# A three-helix minibinder on shikimate kinase

The starting design was a 74-residue minibinder of three helices, set against shikimate kinase from Clostridium.

Target sequence: MKKNIILIGMPGCGKTTLGKSLSKNLNMKFYDLDEYIEKRCNKSIKDIFKDGEEVFRNIESEALREVCKNEGCIIASGGGIIKKQSNIDIMKNSGVVIFIDRPLKNILQDIKIENRPVLNEGKEKLWELYNKRYALYMKSCHYRLENLKDENEALKGLLDIISQHINIFEI

Starting design: SDADKEKELMEMAEEFREIYRQQKEEAEEEGGDEEAMKEIEEDMSEFAEFFMDIAEEDDLDEETASKLFKIFFN

Binder helix 1 lay along the target's stretch from L108 to L126. Helix 2 made the longest run of contacts, with F47 and F50 against hydrophobic target residues and charged side chains on either side. Helix 3 reached the target's K46 through F69 and F73.

Every structure and binding outcome here was computed rather than measured. Each variant was built on the working design, the best so far, and compared with it.

## The charged side chains of helix 2

For E42->K, predicted binding held steady. This helix 2 mutation replaced a like-charge encounter with the target's D32 by a salt bridge, but the neighbouring binder K38 lost its bridge to the target's E35. The gain and loss may have cancelled, and E42 stayed.

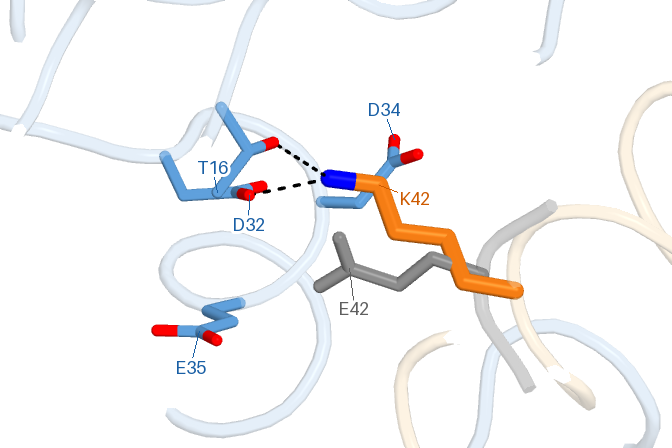
Binder E42->K with target T16, D32, D34 and E35, showing the old side chain in gray, the new one in orange and target residues in blue. These views use one predicted model apiece and draw its polar contacts as dashes; only those that persist from model to model count as bonds in the text.

In silico, E46->S lowered affinity. One turn along the helix, the glutamate had packed on the target's P11 and G78, formed a salt bridge with K15 and hydrogen-bonded to the backbone of G79. Serine kept only P11. Its short, neutral side chain apparently gave up more than it gained by escaping the negative charge of target D34.

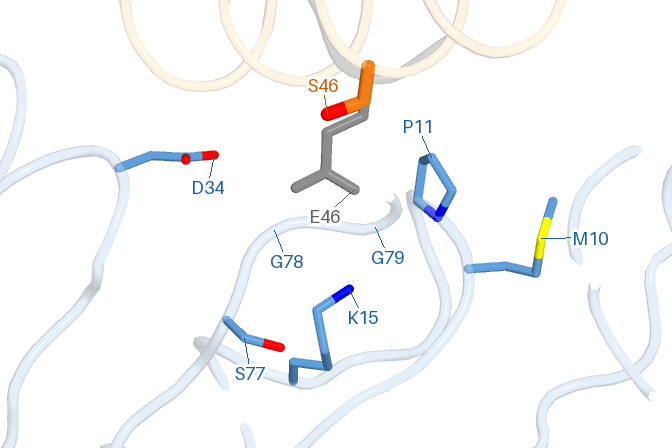
Binder E46->S with target M10, P11, K15, D34 and S77 to G79.

Computed affinity following D43->L + D53->Y turned out far lower. In helix 2, D43 had only grazed the target's P11 and G12, while D53 had formed salt bridges with its K83 and R133. The variant could not be placed reliably, leaving no new contacts to read. Losing those bridges was a plausible cost, but either mutation could have been responsible.

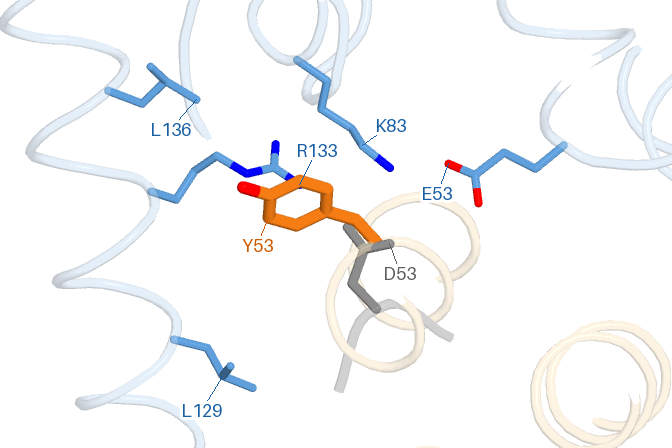
Binder D53->Y with target E53, K83, L129, R133 and L136.

## The face of helix 1

With E8->N + M12->L, the binder's predicted affinity rose. E8 had rested on the target's G122, whereas asparagine packed on E121 and hydrogen-bonded to its backbone. Leucine kept methionine's contacts with target L119 and G122 and added V118 and L126, although binder F16 lost touch with L119. A neutral amide beside an acidic residue and a branched hydrocarbon among nonpolar ones both made chemical sense, but their contributions could not be separated. The pair entered the working design.

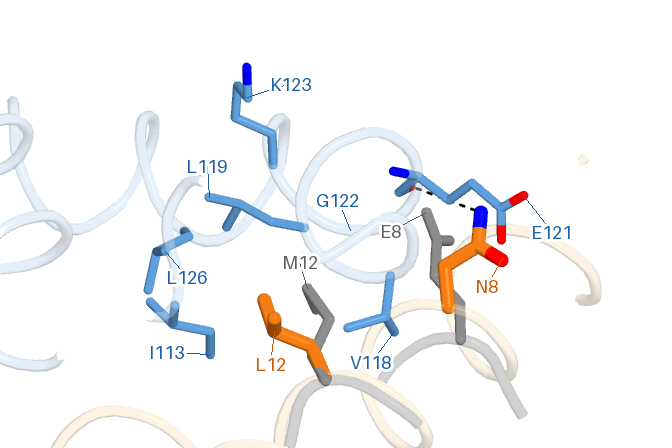
Binder E8->N + M12->L with target I113, V118, L119, E121 to K123 and L126.

The L9->W variant underperformed the working design in the prediction. Leucine had only brushed the target's K125, and tryptophan found no stable contact. The binder's N8 also lost its packing on target E121, and L12 its packing on G122, suggesting that the bulky ring disturbed how helix 1 sat.

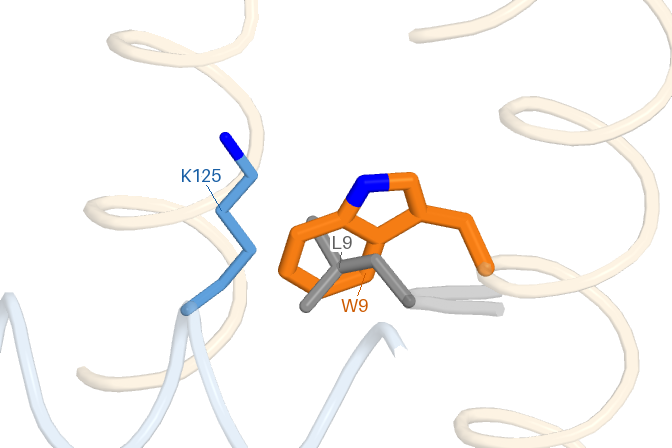
Binder L9->W with target K125.

For the F16->H + S45->T variant, expected binding was far weaker than the working design's. F16 had packed against the target's L108, I111 and I113, but the smaller, more polar histidine retained only I113. On helix 2, threonine packed on the target's I45, which serine had scarcely reached. The loss of hydrophobic packing looked the likelier cause, though neither mutation was tested alone.

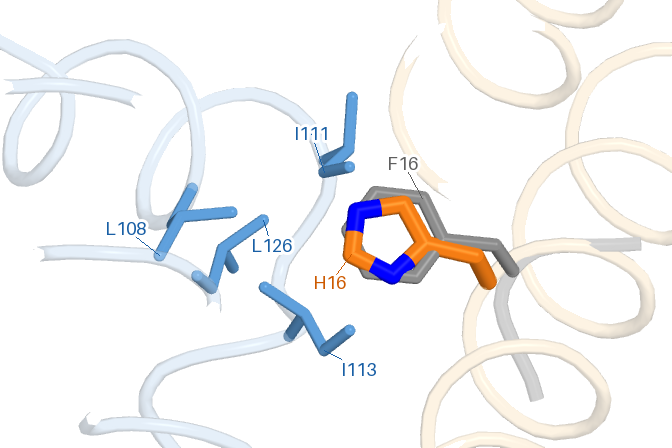
Binder F16->H with target L108, I111, I113 and L126.

## The middle of helix 2

For E46->Q + F50->T, modelled binding was lower. Glutamine stayed on the target's P11 but lost the K15 salt bridge and the G79 hydrogen bond. F50 had nestled among target M10, L126, L129, Y130 and R133, and threonine reached only L129. Removing the charge or leaving that pocket underfilled could each have explained the decline.

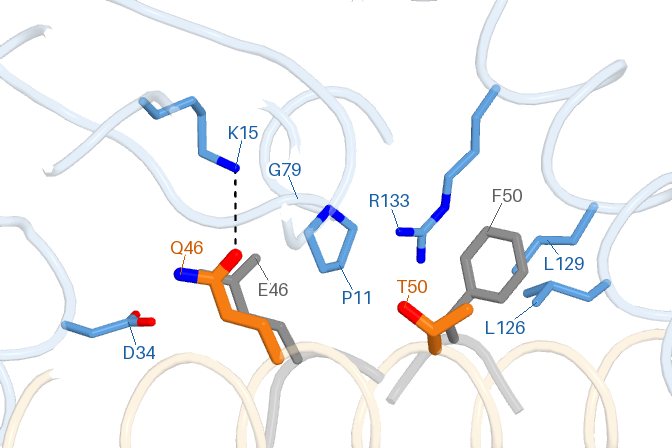
Binder E46->Q + F50->T with target P11, K15, D34, G79, L126, L129 and R133.

In silico, M52->Y raised affinity by a large margin. Methionine had packed on the target's F49; tyrosine kept that contact and extended to E53. Nearby, binder F69 exchanged its contact with target K50 for K46, and binder E49 no longer sat close to the like charge of target E53. A broad ring with a polar tip probably suited this boundary between aromatic and charged surface. Y52 joined the working design.

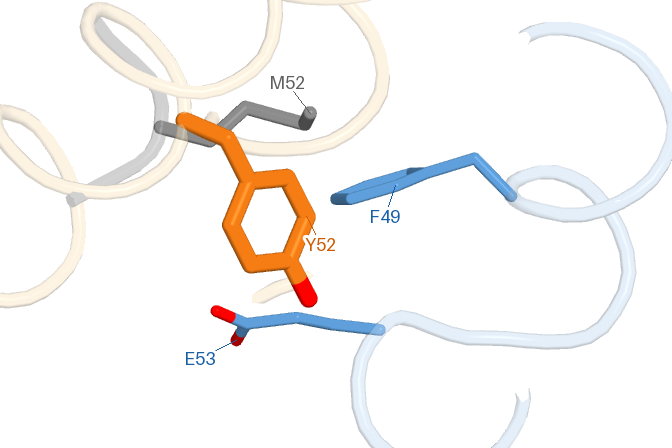
Binder M52->Y with target F49 and E53.

Predicted affinity following F51->I was essentially unchanged. The phenylalanine had made only glancing contact with the target's L126, and isoleucine made none that persisted. This position seemed to contribute little directly, and the working design kept F51.

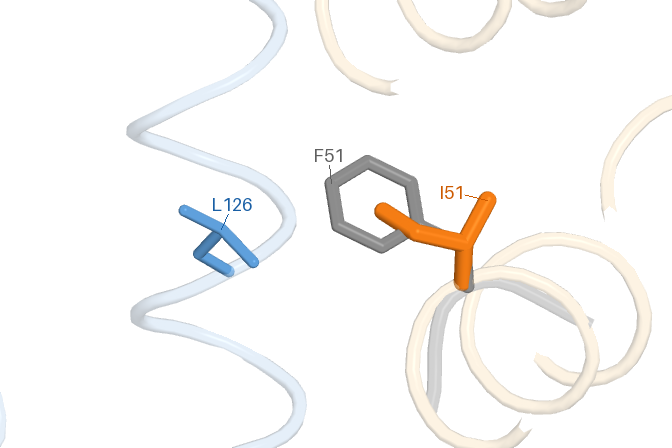
Binder F51->I with target L126.

## Helix 3 and the interface margins

When E46->Q + F69->L modified the binder, its computed affinity fell. This time glutamine hydrogen-bonded to the target's K15, D34 and G79 backbone, though it could not reproduce the salt bridge to K15. On helix 3, F69 had spanned the target's K46 and F49, while leucine touched only F49. The new hydrogen bonds apparently did not make up for the lost charge, the lost ring, or both.

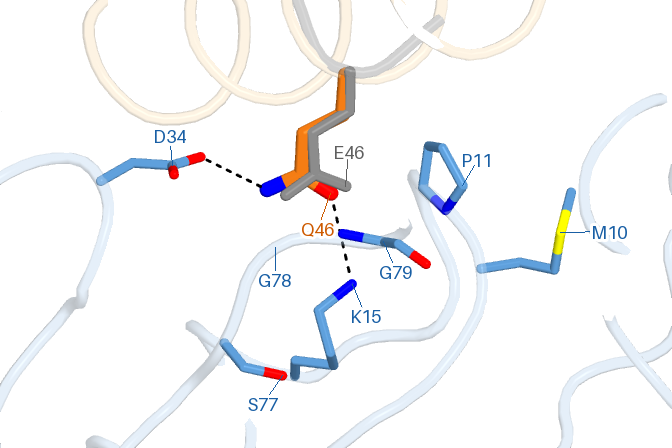
Binder E46->Q with target M10, P11, K15, D34 and S77 to G79.

Assessed alone, F69->V left the binder far behind the working design in predicted binding. Valine, like leucine, kept the target's F49 and lost K46. With the position now isolated, the likely explanation was reach: a phenyl ring can lie along a lysine's hydrocarbon stem while also meeting another ring, and valine is too short to do both.

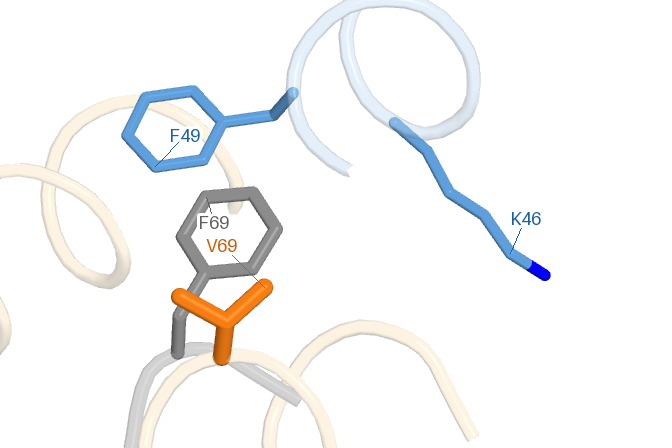
Binder F69->V with target K46 and F49.

For the L9->N variant, binding was expected to be far weaker. This helix 1 leucine had lightly touched the target's G122 and K125. Asparagine held no lasting contact, and binder I54 lost its packing on K125. Those changes hardly explained so large a drop. Since tryptophan had also fared poorly, leucine's size and nonpolar character may have helped hold the binder's own helices in place.

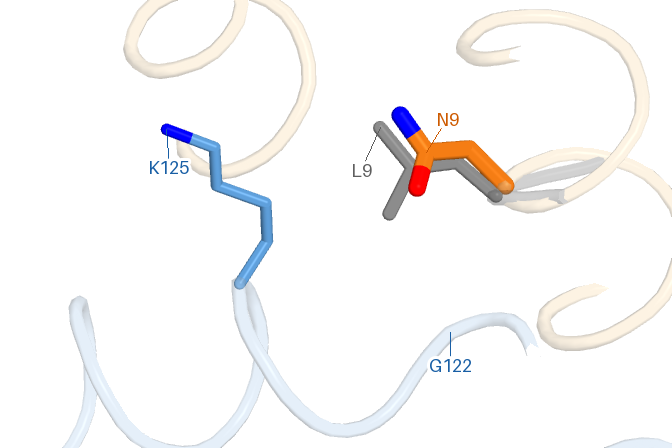
Binder L9->N with target G122 and K125.

## Helix 2 and the hydrophobic patch

For E39->R + F50->M, predicted binding was lower. E39 had packed on the target's T16 and formed a salt bridge with K20, whereas arginine merely skimmed T17. Methionine kept target M10 and L129 and added P11, but lost L126, Y130 and R133. A flexible chain probably filled the pocket less well than a ring, although placing a positive charge near K20 could also have hurt.

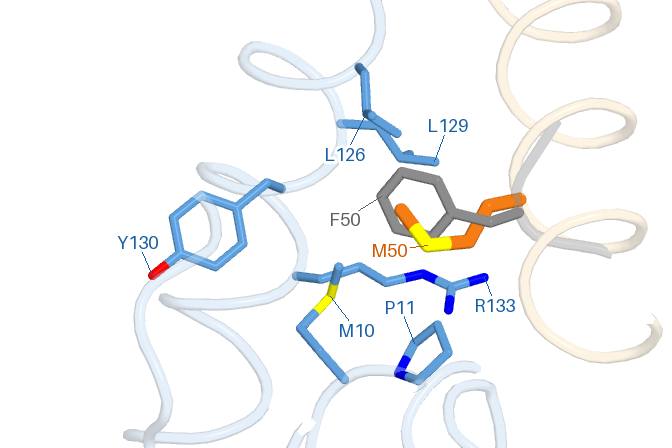
Binder F50->M with target M10, P11, L126, L129, Y130 and R133.

In silico, I54->M + F69->I reduced affinity. Methionine preserved the contacts of I54 with the target's K125, L126 and L129. Isoleucine at 69 kept target F49 but lost K46, as the other aliphatic replacements had. That pattern pointed toward position 69 without clearing M54, and a new salt bridge from binder E49 to target R133 did not rescue the variant.

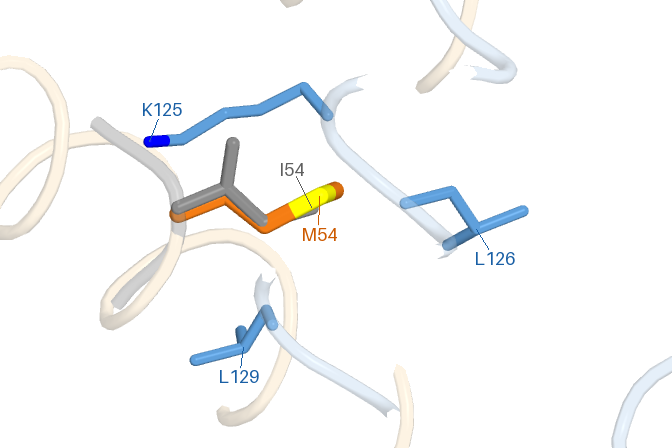
Binder I54->M with target K125, L126 and L129.

Modelled affinity following E39->Q + F47->W turned out higher. Glutamine gave up the salt bridge to the target's K20 and only grazed T16 and T17, so that bridge appeared dispensable here. Tryptophan kept phenylalanine's contacts with target P11 and I107 and extended to M10 and L126. Binder E46 also regained its hydrogen bond to the target's G79 backbone, and D53 added a salt bridge to target R57. Fuller hydrophobic packing by the larger ring was a plausible reason, though it was never isolated, and both mutations were kept.

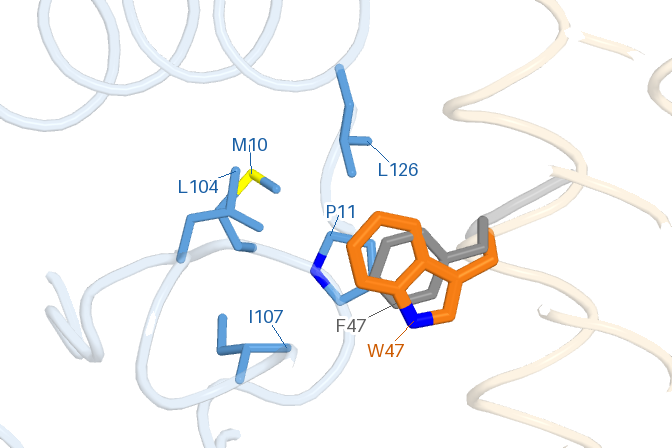
Binder F47->W with target M10, P11, L104, I107 and L126.

## What the target asked of a binder

That variant was the best overall, carrying E8->N + M12->L + E39->Q + F47->W + M52->Y. It was predicted to bind far better than the starting design, with a confidently modelled interface.

Final design: SDADKEKNLMELAEEFREIYRQQKEEAEEEGGDEEAMKQIEEDMSEWAEFFYDIAEEDDLDEETASKLFKIFFN

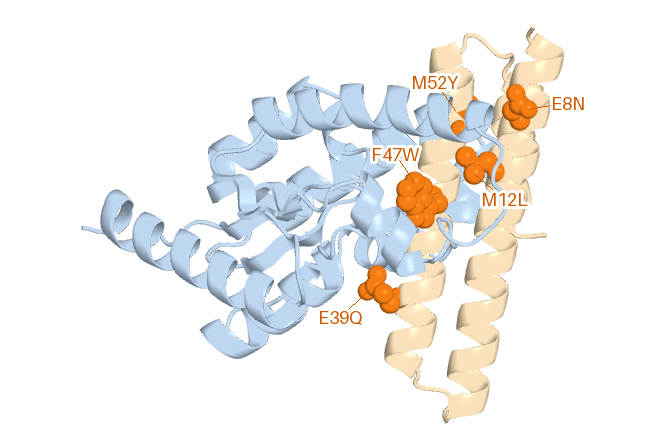
The whole final complex, with the target in pale blue, the binder in pale orange and side chains that differ from the start as orange spheres.

The predictions favored large aromatic side chains across the hydrophobic surface. Binder F16 covered the target's L108, I111 and I113, while W47 and F50 shared the patch around M10, P11 and L126, with L12 and I54 alongside. Y52 and F69 both met the target's F49, and F69 also reached K46. Positions 52 and 69 had the clearest evidence, because each was mutated alone.

Around that core, the predictions favored glutamate at binder position 46, facing the target's K15 and G79 backbone, and leucine at 9. More tentatively, they supported aspartate at 53 among the target's basic residues, and neutral amides at 8 and 39. Positions 42 and 51 tolerated the replacements tried.

The changes to avoid, by these predictions, were shrinking the rings at 16, 50 or 69, removing the charge at 46, and putting a bulky or polar residue at 9. Neither a new salt bridge nor extra hydrogen bonds guaranteed better predicted binding, whereas each gain came with broader packing against the target.